# Substitutions in an antibody Fv modelled against a phage integrase domain

The target was a phage integrase SAM-like domain-containing protein from Faecalibacterium, possibly just one domain of it. The site comprised a helical stretch bearing several arginines and phenylalanines, the loop that follows it, and part of another helix.

Target sequence: MRNRDLRPAARPNPTIQQAFERFQKYNRLKNLSQGSLDFYAAKGRSFFRFLGDTEQPIHTITEETVEDYIFYMKDQKLHDTTINTNLRMVRAFCTGVWKKAIWKSIRSD

Starting Fv: VH: EVQLVESGGGLVQPGGSLRLSCAASGFTFSEEWMTWVRQAPGKGLEWVSVIDDEGNTNYADSVKGRFTISRHNSKNTLFLQMNSLRAEDTAVYYCARIQEGYAMDVWGQGTTVTVSS VL: DIQMTQSPSSLSASVGDRVTITCRASQSVSRFLNWYQQKPGKAPKLLIFAATKLETGAPSRFSGSGSGTDFTLTISSLQPEDFATYYCQQSYRPFSPTFGQGTKLEIK

Predicted starting complex, target first:
Amino acid sequence: MRNRDLRPAARPNPTIQQAFERFQKYNRLKNLSQGSLDFYAAKGRSFFRFLGDTEQPIHTITEETVEDYIFYMKDQKLHDTTINTNLRMVRAFCTGVWKKAIWKSIRSD
Amino acid sequence: EVQLVESGGGLVQPGGSLRLSCAASGFTFSEEWMTWVRQAPGKGLEWVSVIDDEGNTNYADSVKGRFTISRHNSKNTLFLQMNSLRAEDTAVYYCARIQEGYAMDVWGQGTTVTVSS
Amino acid sequence: DIQMTQSPSSLSASVGDRVTITCRASQSVSRFLNWYQQKPGKAPKLLIFAATKLETGAPSRFSGSGSGTDFTLTISSLQPEDFATYYCQQSYRPFSPTFGQGTKLEIK
Repeated sequence: MRNRDLRPAARPNPTIQQAFERFQKYNRLKNLSQGSLDFYAAKGRSFFRFLGDTEQPIHTITEETVEDYIFYMKDQKLHDTTINTNLRMVRAFCTGVWKKAIWKSIRSD
Repeated sequence: EVQLVESGGGLVQPGGSLRLSCAASGFTFSEEWMTWVRQAPGKGLEWVSVIDDEGNTNYADSVKGRFTISRHNSKNTLFLQMNSLRAEDTAVYYCARIQEGYAMDVWGQGTTVTVSS
Repeated sequence: DIQMTQSPSSLSASVGDRVTITCRASQSVSRFLNWYQQKPGKAPKLLIFAATKLETGAPSRFSGSGSGTDFTLTISSLQPEDFATYYCQQSYRPFSPTFGQGTKLEIK
């Protein structure tokens, strides 16, 4: 049951899932093509299968997480072009998170 | 409300063929990886085959060349075509969805294949 | 293929006991280790994924630990409904996953 009778609760750290939903919302607002949105969705699903738990807070994704994903994909013998396209999504997503562009509508700082 | 329902099992002679179906509902089938796992009577679980969301496949060595996994995304249906069946293929065959951590998070009830003279 | 070896093959325990089942991989599978419960005549059910994450709806008395090659499934206080066979499974090679041979848990 939600507590709705007090001052707004401290803003929770968004989960990885929530951060990605906001990332796609901003991409849509920037008028990215449906093909680009579908690309990010497909590559997002690949990354989330690797992460294993997208209900964790977004700050659990670190530079080490991305390095581990690169190592994992290479150890699975994926073609370099596949690895590079997967990383393009991950870097776009993480750049938005680290620059806090995705969270500007929630925070005043 | 995610469901997987297998069908098409039965009794078949060695060397025969059988096609299993797995009907999926409650999720966007075309986006998910799917797998077949079998279990011989009184034995443990044995992975059989996998198909990803792009149609790439792989097979256990024991069935490679004889079994073919496929999917029909508009019908939300997974298939396993089994040819050149052998007595050791006798098992309950399960379909499953693959999700986070590449775990098999939802399973069907299984369909029984018996290969006997 | 990555071989998964479970220990023990079977065990008996009393209601309320703490139960530990182990799984060893022939090479590192990182955190890509899943646990399934199967009751007689039923399909397997996912309990634990990514070595330590409890599946939605699984009882909190189940926990997983380990990374790399050595993993454990723990039931903190055994209940009568926990009679089942438990399987570990690596998903580090998602195009060639393998299962352990199973551990049959009996309540005495």

All structures and outcomes were computed, and none was confirmed by experiment. Numbering runs sequentially along each chain rather than following an antibody scheme, and binder residues are labelled heavy or light. Initially, the heavy chain gathered around target R45 and R49, while the light chain reached from target F50 and D53 to Y72, D75 and Q76. Each step was compared with the reference, meaning the best design up to that point.

## 1. Light P94A

Light P94A, in CDR-L3, was predicted to diminish binding sharply. The proline had only grazed target Y72 and Q76, yet the alanine variant could not be placed reliably. Such faint contacts did not explain the loss, though alanine may have been too small to support the loop.

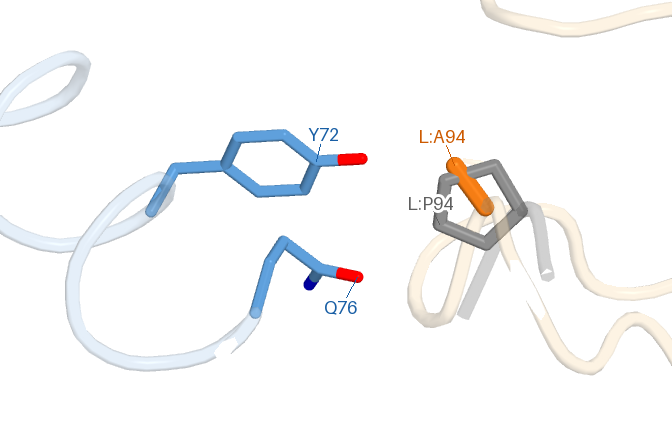
Light P94A beside target Y72 and Q76, with the old side chain gray, the new one orange and target residues blue. Only one of the repeated predictions is pictured each time, with dashes for its possible hydrogen bonds; the text goes by what most predictions agree on, which may be fewer bonds.

## 2. Heavy Y102K

Heavy Y102K gave a much poorer predicted binder. This CDR-H3 tyrosine had rested against target R49 and Y72, and with lysine no dependable pose emerged. The substitution probably removed a useful flat surface while bringing positive charge next to an arginine.

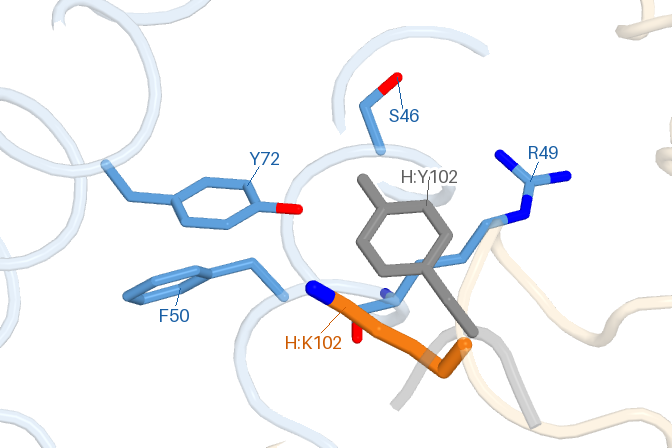
Heavy Y102K, laid onto the earlier pose, with target S46, R49, F50 and Y72.

## 3. Heavy E31N

Heavy E31N, in CDR-H1, was predicted to boost binding and became the reference. The glutamate's salt bridge with target R45 disappeared, but asparagine still lay against R45, and its backbone now hydrogen-bonded to R45 as well as R49. A shorter, neutral side chain may have suited that backbone approach better.

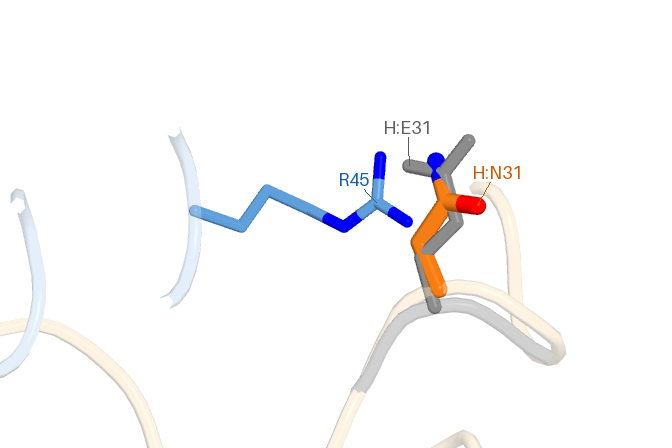
Heavy E31N next to target R45.

## 4. Heavy Q99R

Heavy Q99R produced a better predicted binder and was carried forward with heavy N31. Both glutamine and arginine at this CDR-H3 position merely brushed target R49, so the contacts offered no explanation for the gain.

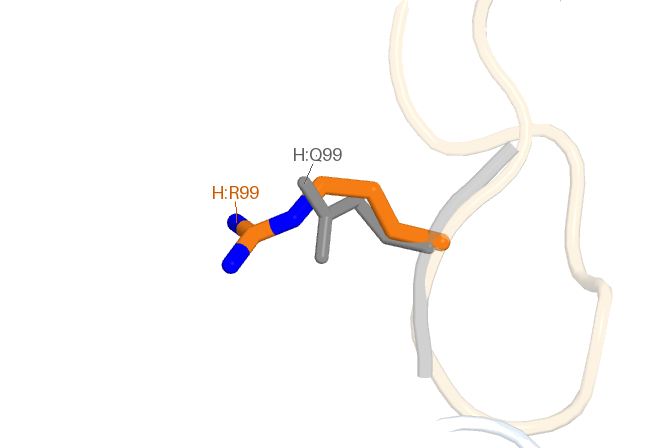
Heavy Q99R, with no target residue near enough to be drawn.

## 5. Heavy G101Y

Heavy G101Y was predicted to be severely harmful. The glycine, in CDR-H3, had shared a main-chain hydrogen bond with target R49, whereas the tyrosine variant had no trustworthy pose. So close an approach between backbones probably left no room for a ring, or required a conformation that glycine adopts most easily.

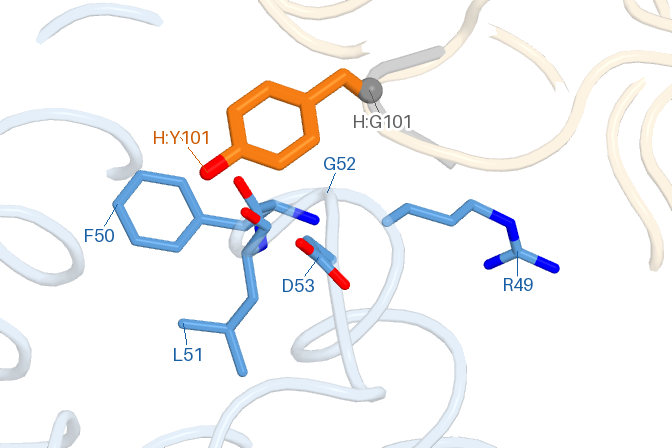
Heavy G101Y, laid onto the earlier pose, with target R49 through D53.

## 6. Heavy D53L

With heavy D53L, in CDR-H2, predicted binding fell steeply. The aspartate had formed salt bridges with target R45 and R49; leucine scarcely reached target A42 and K43, and the Fv shifted.

Heavy N31 moved onto target D38, heavy E32 paired with target R45, and heavy D52 hydrogen-bonded to target T82. These gains evidently did not offset the losses, which included heavy N31's hold on both arginines and heavy W33's packing on target R49. A hydrophobic side chain seemed ill suited to this charged patch.

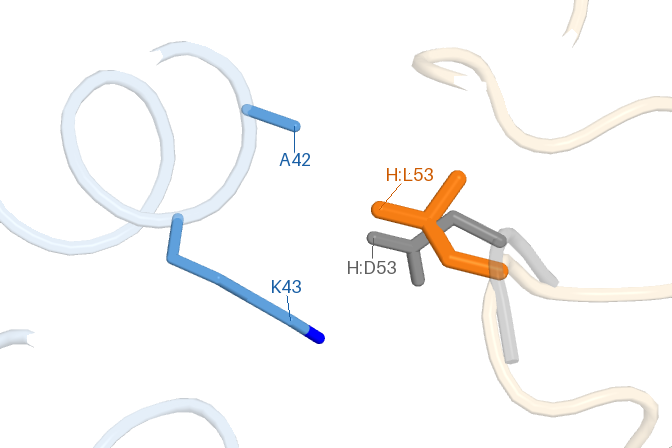
Heavy D53L with target A42 and K43, the old binder laid onto the new pose.

## 7. Light F49Y

Light F49Y was predicted to be harmless but brought no gain, and the reference stood. Either ring at this framework position made only marginal contact with target G52, suggesting that the added hydroxyl had little to engage.

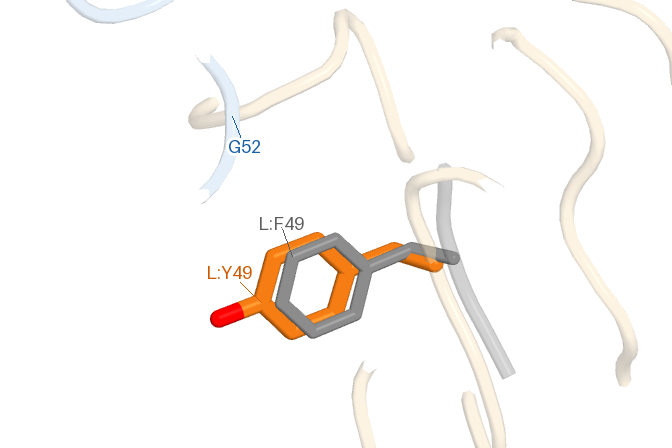
Light F49Y near target G52.

## 8. Light R31F

Light R31F, in CDR-L1, yielded a poorer predicted binder. Arginine had hydrogen-bonded to the backbone of target F50, while phenylalanine leaned on target L51 instead. Backbone carbonyls at the end of a helix often welcome a positively charged donor, a role the ring could not fill.

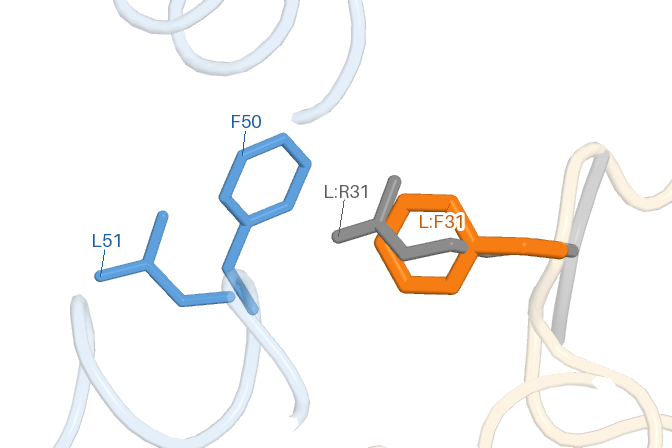
Light R31F with target F50 and L51.

## 9. Heavy W33P

Heavy W33P was predicted to diminish binding. Proline, like tryptophan, sat against target R49, so the contact itself survived. The broad indole probably made a better partner for the arginine, and proline may also have strained CDR-H1.

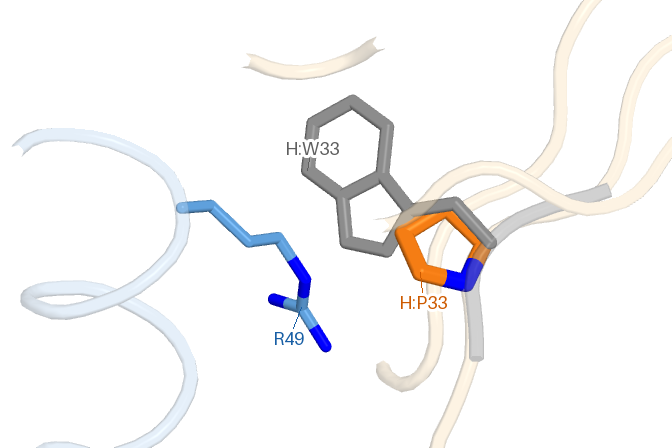
Heavy W33P against target R49.

## 10. Heavy E100L

Heavy E100L, in CDR-H3, was predicted to be helpful and joined heavy N31 and R99 in a new reference. Glutamate had lain against target G52; leucine kept that contact and also reached target F48. The added hydrophobic packing apparently outweighed the loss of the salt bridge between heavy D53 and target R45.

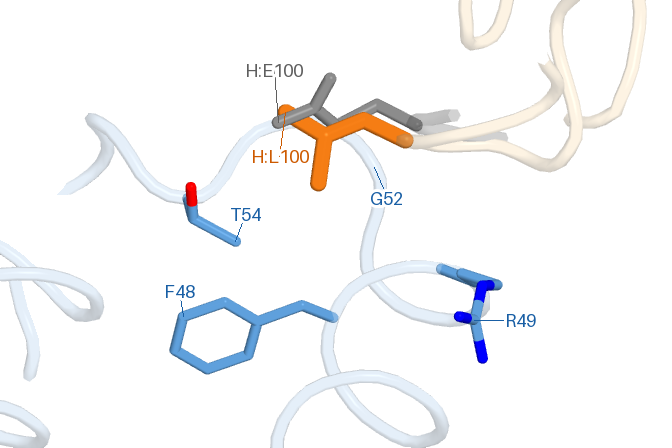
Heavy E100L with target F48, R49, G52 and T54.

## 11. Light R93Y

Light R93Y left predicted binding essentially unchanged and was not adopted. This CDR-L3 arginine had formed a salt bridge with target D75 and hydrogen bonds to the D75 backbone and Q76, all of which gave way to tyrosine packing on Q76. Either the packing compensated, or those polar bonds had contributed little.

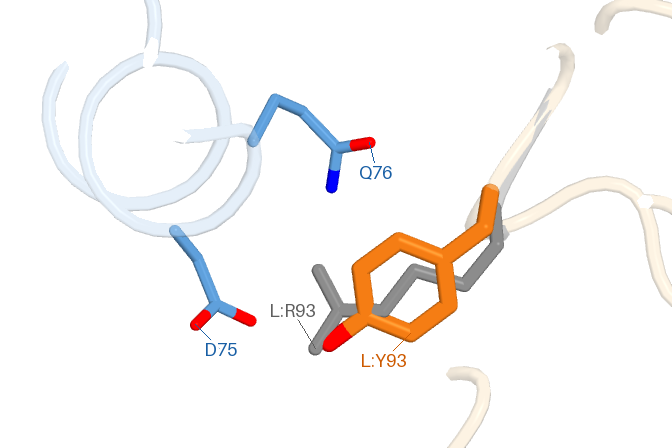
Light R93Y beside target D75 and Q76.

## 12. Light P94Y

Light P94Y was predicted to be neutral, so proline was retained. Tyrosine settled against target Y72 and Q76, which proline had hardly reached, and heavy Y102 gained packing on target F50. However, light R31 lost its hydrogen bond to the target L51 backbone, and light R93 lost its bond to target Q76. Read alongside light P94A, this suggested that side-chain bulk mattered more here than proline's rigidity.

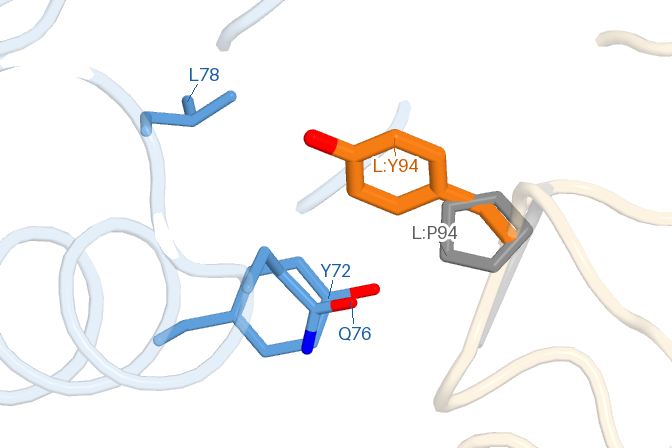
Light P94Y with target Y72, Q76 and L78.

## 13. Heavy N31S

Heavy N31S gave a comparable predicted binder, and asparagine stayed. Serine gave up the side-chain hydrogen bond to target R45 but still lay against it, bonding through its backbone to both R45 and R49. Since both residues did well where glutamate had done less well, the position appeared to prefer a small, neutral polar side chain.

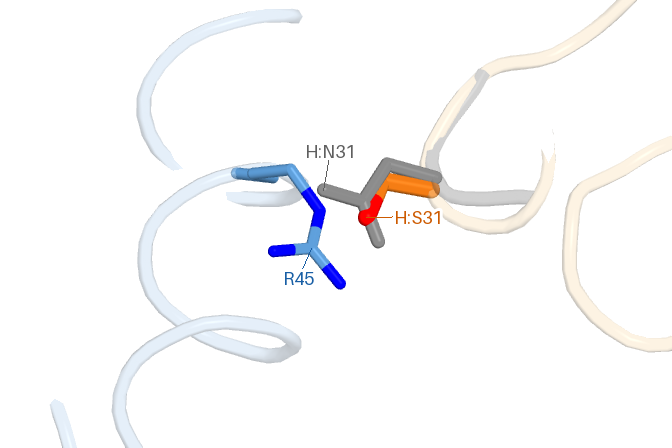
Heavy N31S next to target R45.

## 14. Light Y92E

Light Y92E, in CDR-L3, was predicted to be harmful. Tyrosine had covered target Y72 and D75, hydrogen-bonded to D75, and bonded through its backbone to Y72 and Q76. Glutamate preserved only the backbone bond to Q76 and set its negative charge near D75, while light R93 lost its bond to target Q76. Lost packing and charge repulsion probably both contributed.

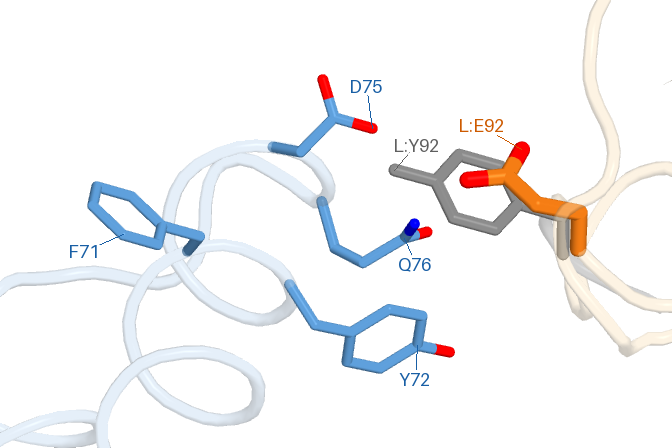
Light Y92E with target F71, Y72, D75 and Q76.

## 15. Heavy Y102R

Heavy Y102R was predicted to diminish binding drastically. As with lysine, replacing the ring that rested on target R49 and Y72 left no credible pose. Even arginine's planar group did not stand in for tyrosine, although these variants could not separate the cost of losing the ring from that of adding positive charge.

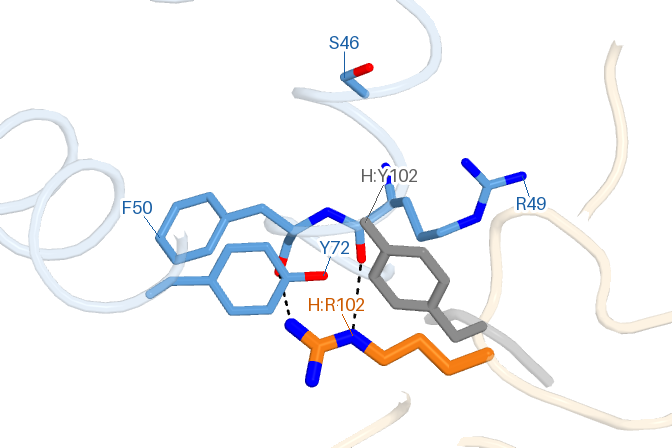
Heavy Y102R with target S46, R49, F50 and Y72.

## 16. Heavy L100V

Heavy L100V made a poorer predicted binder. Valine still met target G52 but no longer reached F48, and the variant fell behind despite a backbone bond from heavy N31 to target R45 and a salt bridge from heavy D53 to target R49. Together with the glutamate result, this implied that the position needed both hydrophobicity and sufficient length.

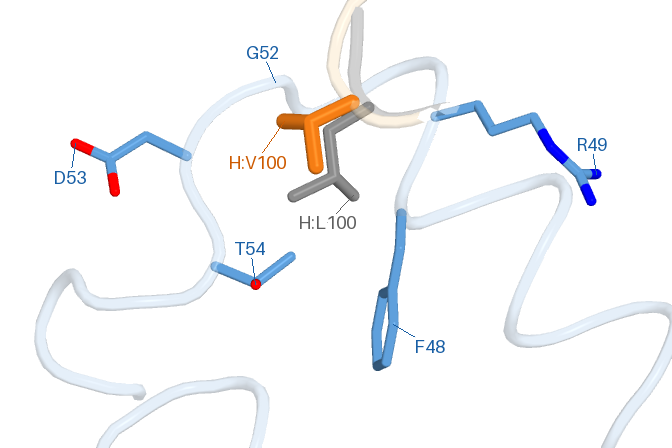
Heavy L100V with target F48, R49, G52, D53 and T54.

## 17. Light S91D

Light S91D, in CDR-L3, gave a far poorer predicted binder. Serine had only skimmed target Y72, whereas aspartate formed a salt bridge and a backbone hydrogen bond with target R49 in a different pose. The new charge may have drawn the Fv out of a better arrangement, so an attractive local pairing was no guide to the whole interface.

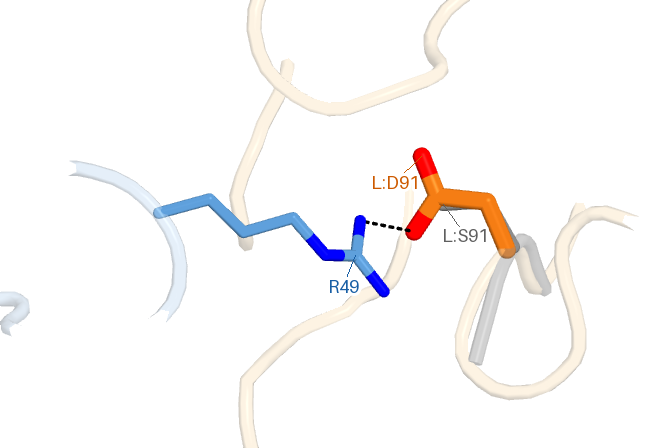
Light S91D with target R49, the old binder laid onto the new pose.

## The resulting design and the target's preferences

The best design was the reference established in step 10, carrying heavy E31N, Q99R and E100L. It was a far better predicted binder than the starting Fv, and its interface was modelled with confidence.

Final Fv: VH: EVQLVESGGGLVQPGGSLRLSCAASGFTFSNEWMTWVRQAPGKGLEWVSVIDDEGNTNYADSVKGRFTISRHNSKNTLFLQMNSLRAEDTAVYYCARIRLGYAMDVWGQGTTVTVSS VL: DIQMTQSPSSLSASVGDRVTITCRASQSVSRFLNWYQQKPGKAPKLLIFAATKLETGAPSRFSGSGSGTDFTLTISSLQPEDFATYYCQQSYRPFSPTFGQGTKLEIK

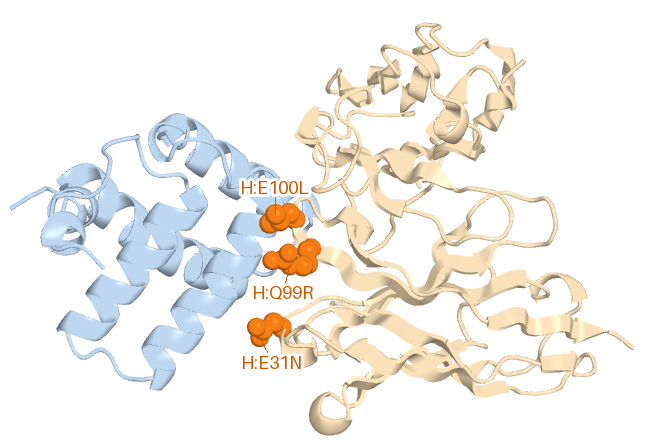
The whole final complex, with the target pale blue, the binder pale orange and side chains that differ from the start as orange spheres.

The predictions favored an interface centred on target R49 and Y72, with aromatic residues at heavy 33, heavy 102 and light 92, and glycine at heavy 101 for the close backbone approach. They also favored a small, neutral polar residue at heavy 31 beside target R45, leucine at heavy 100 to reach target F48, and arginine at light 31 to bond with the target backbone at F50 and L51. Heavy R99 and D53 were worth keeping, although neither made a substantial contact in the final model. Heavy E32 and light K53 formed salt bridges with target R49 and D53 respectively, and light F32 lay against target F50 and Y72, but these positions were never varied.

Light 49, 93 and 94 each accepted tyrosine without predicted benefit. The predictions argued against positive charge in place of heavy Y102, bulk at heavy 101, leucine at heavy 53, proline at heavy 33, a shorter side chain at heavy 100, alanine at light 94, and acidic residues at light 91 or 92. Overall, they favored well-fitted packing and backbone hydrogen bonds over simply adding salt bridges to the target's arginines.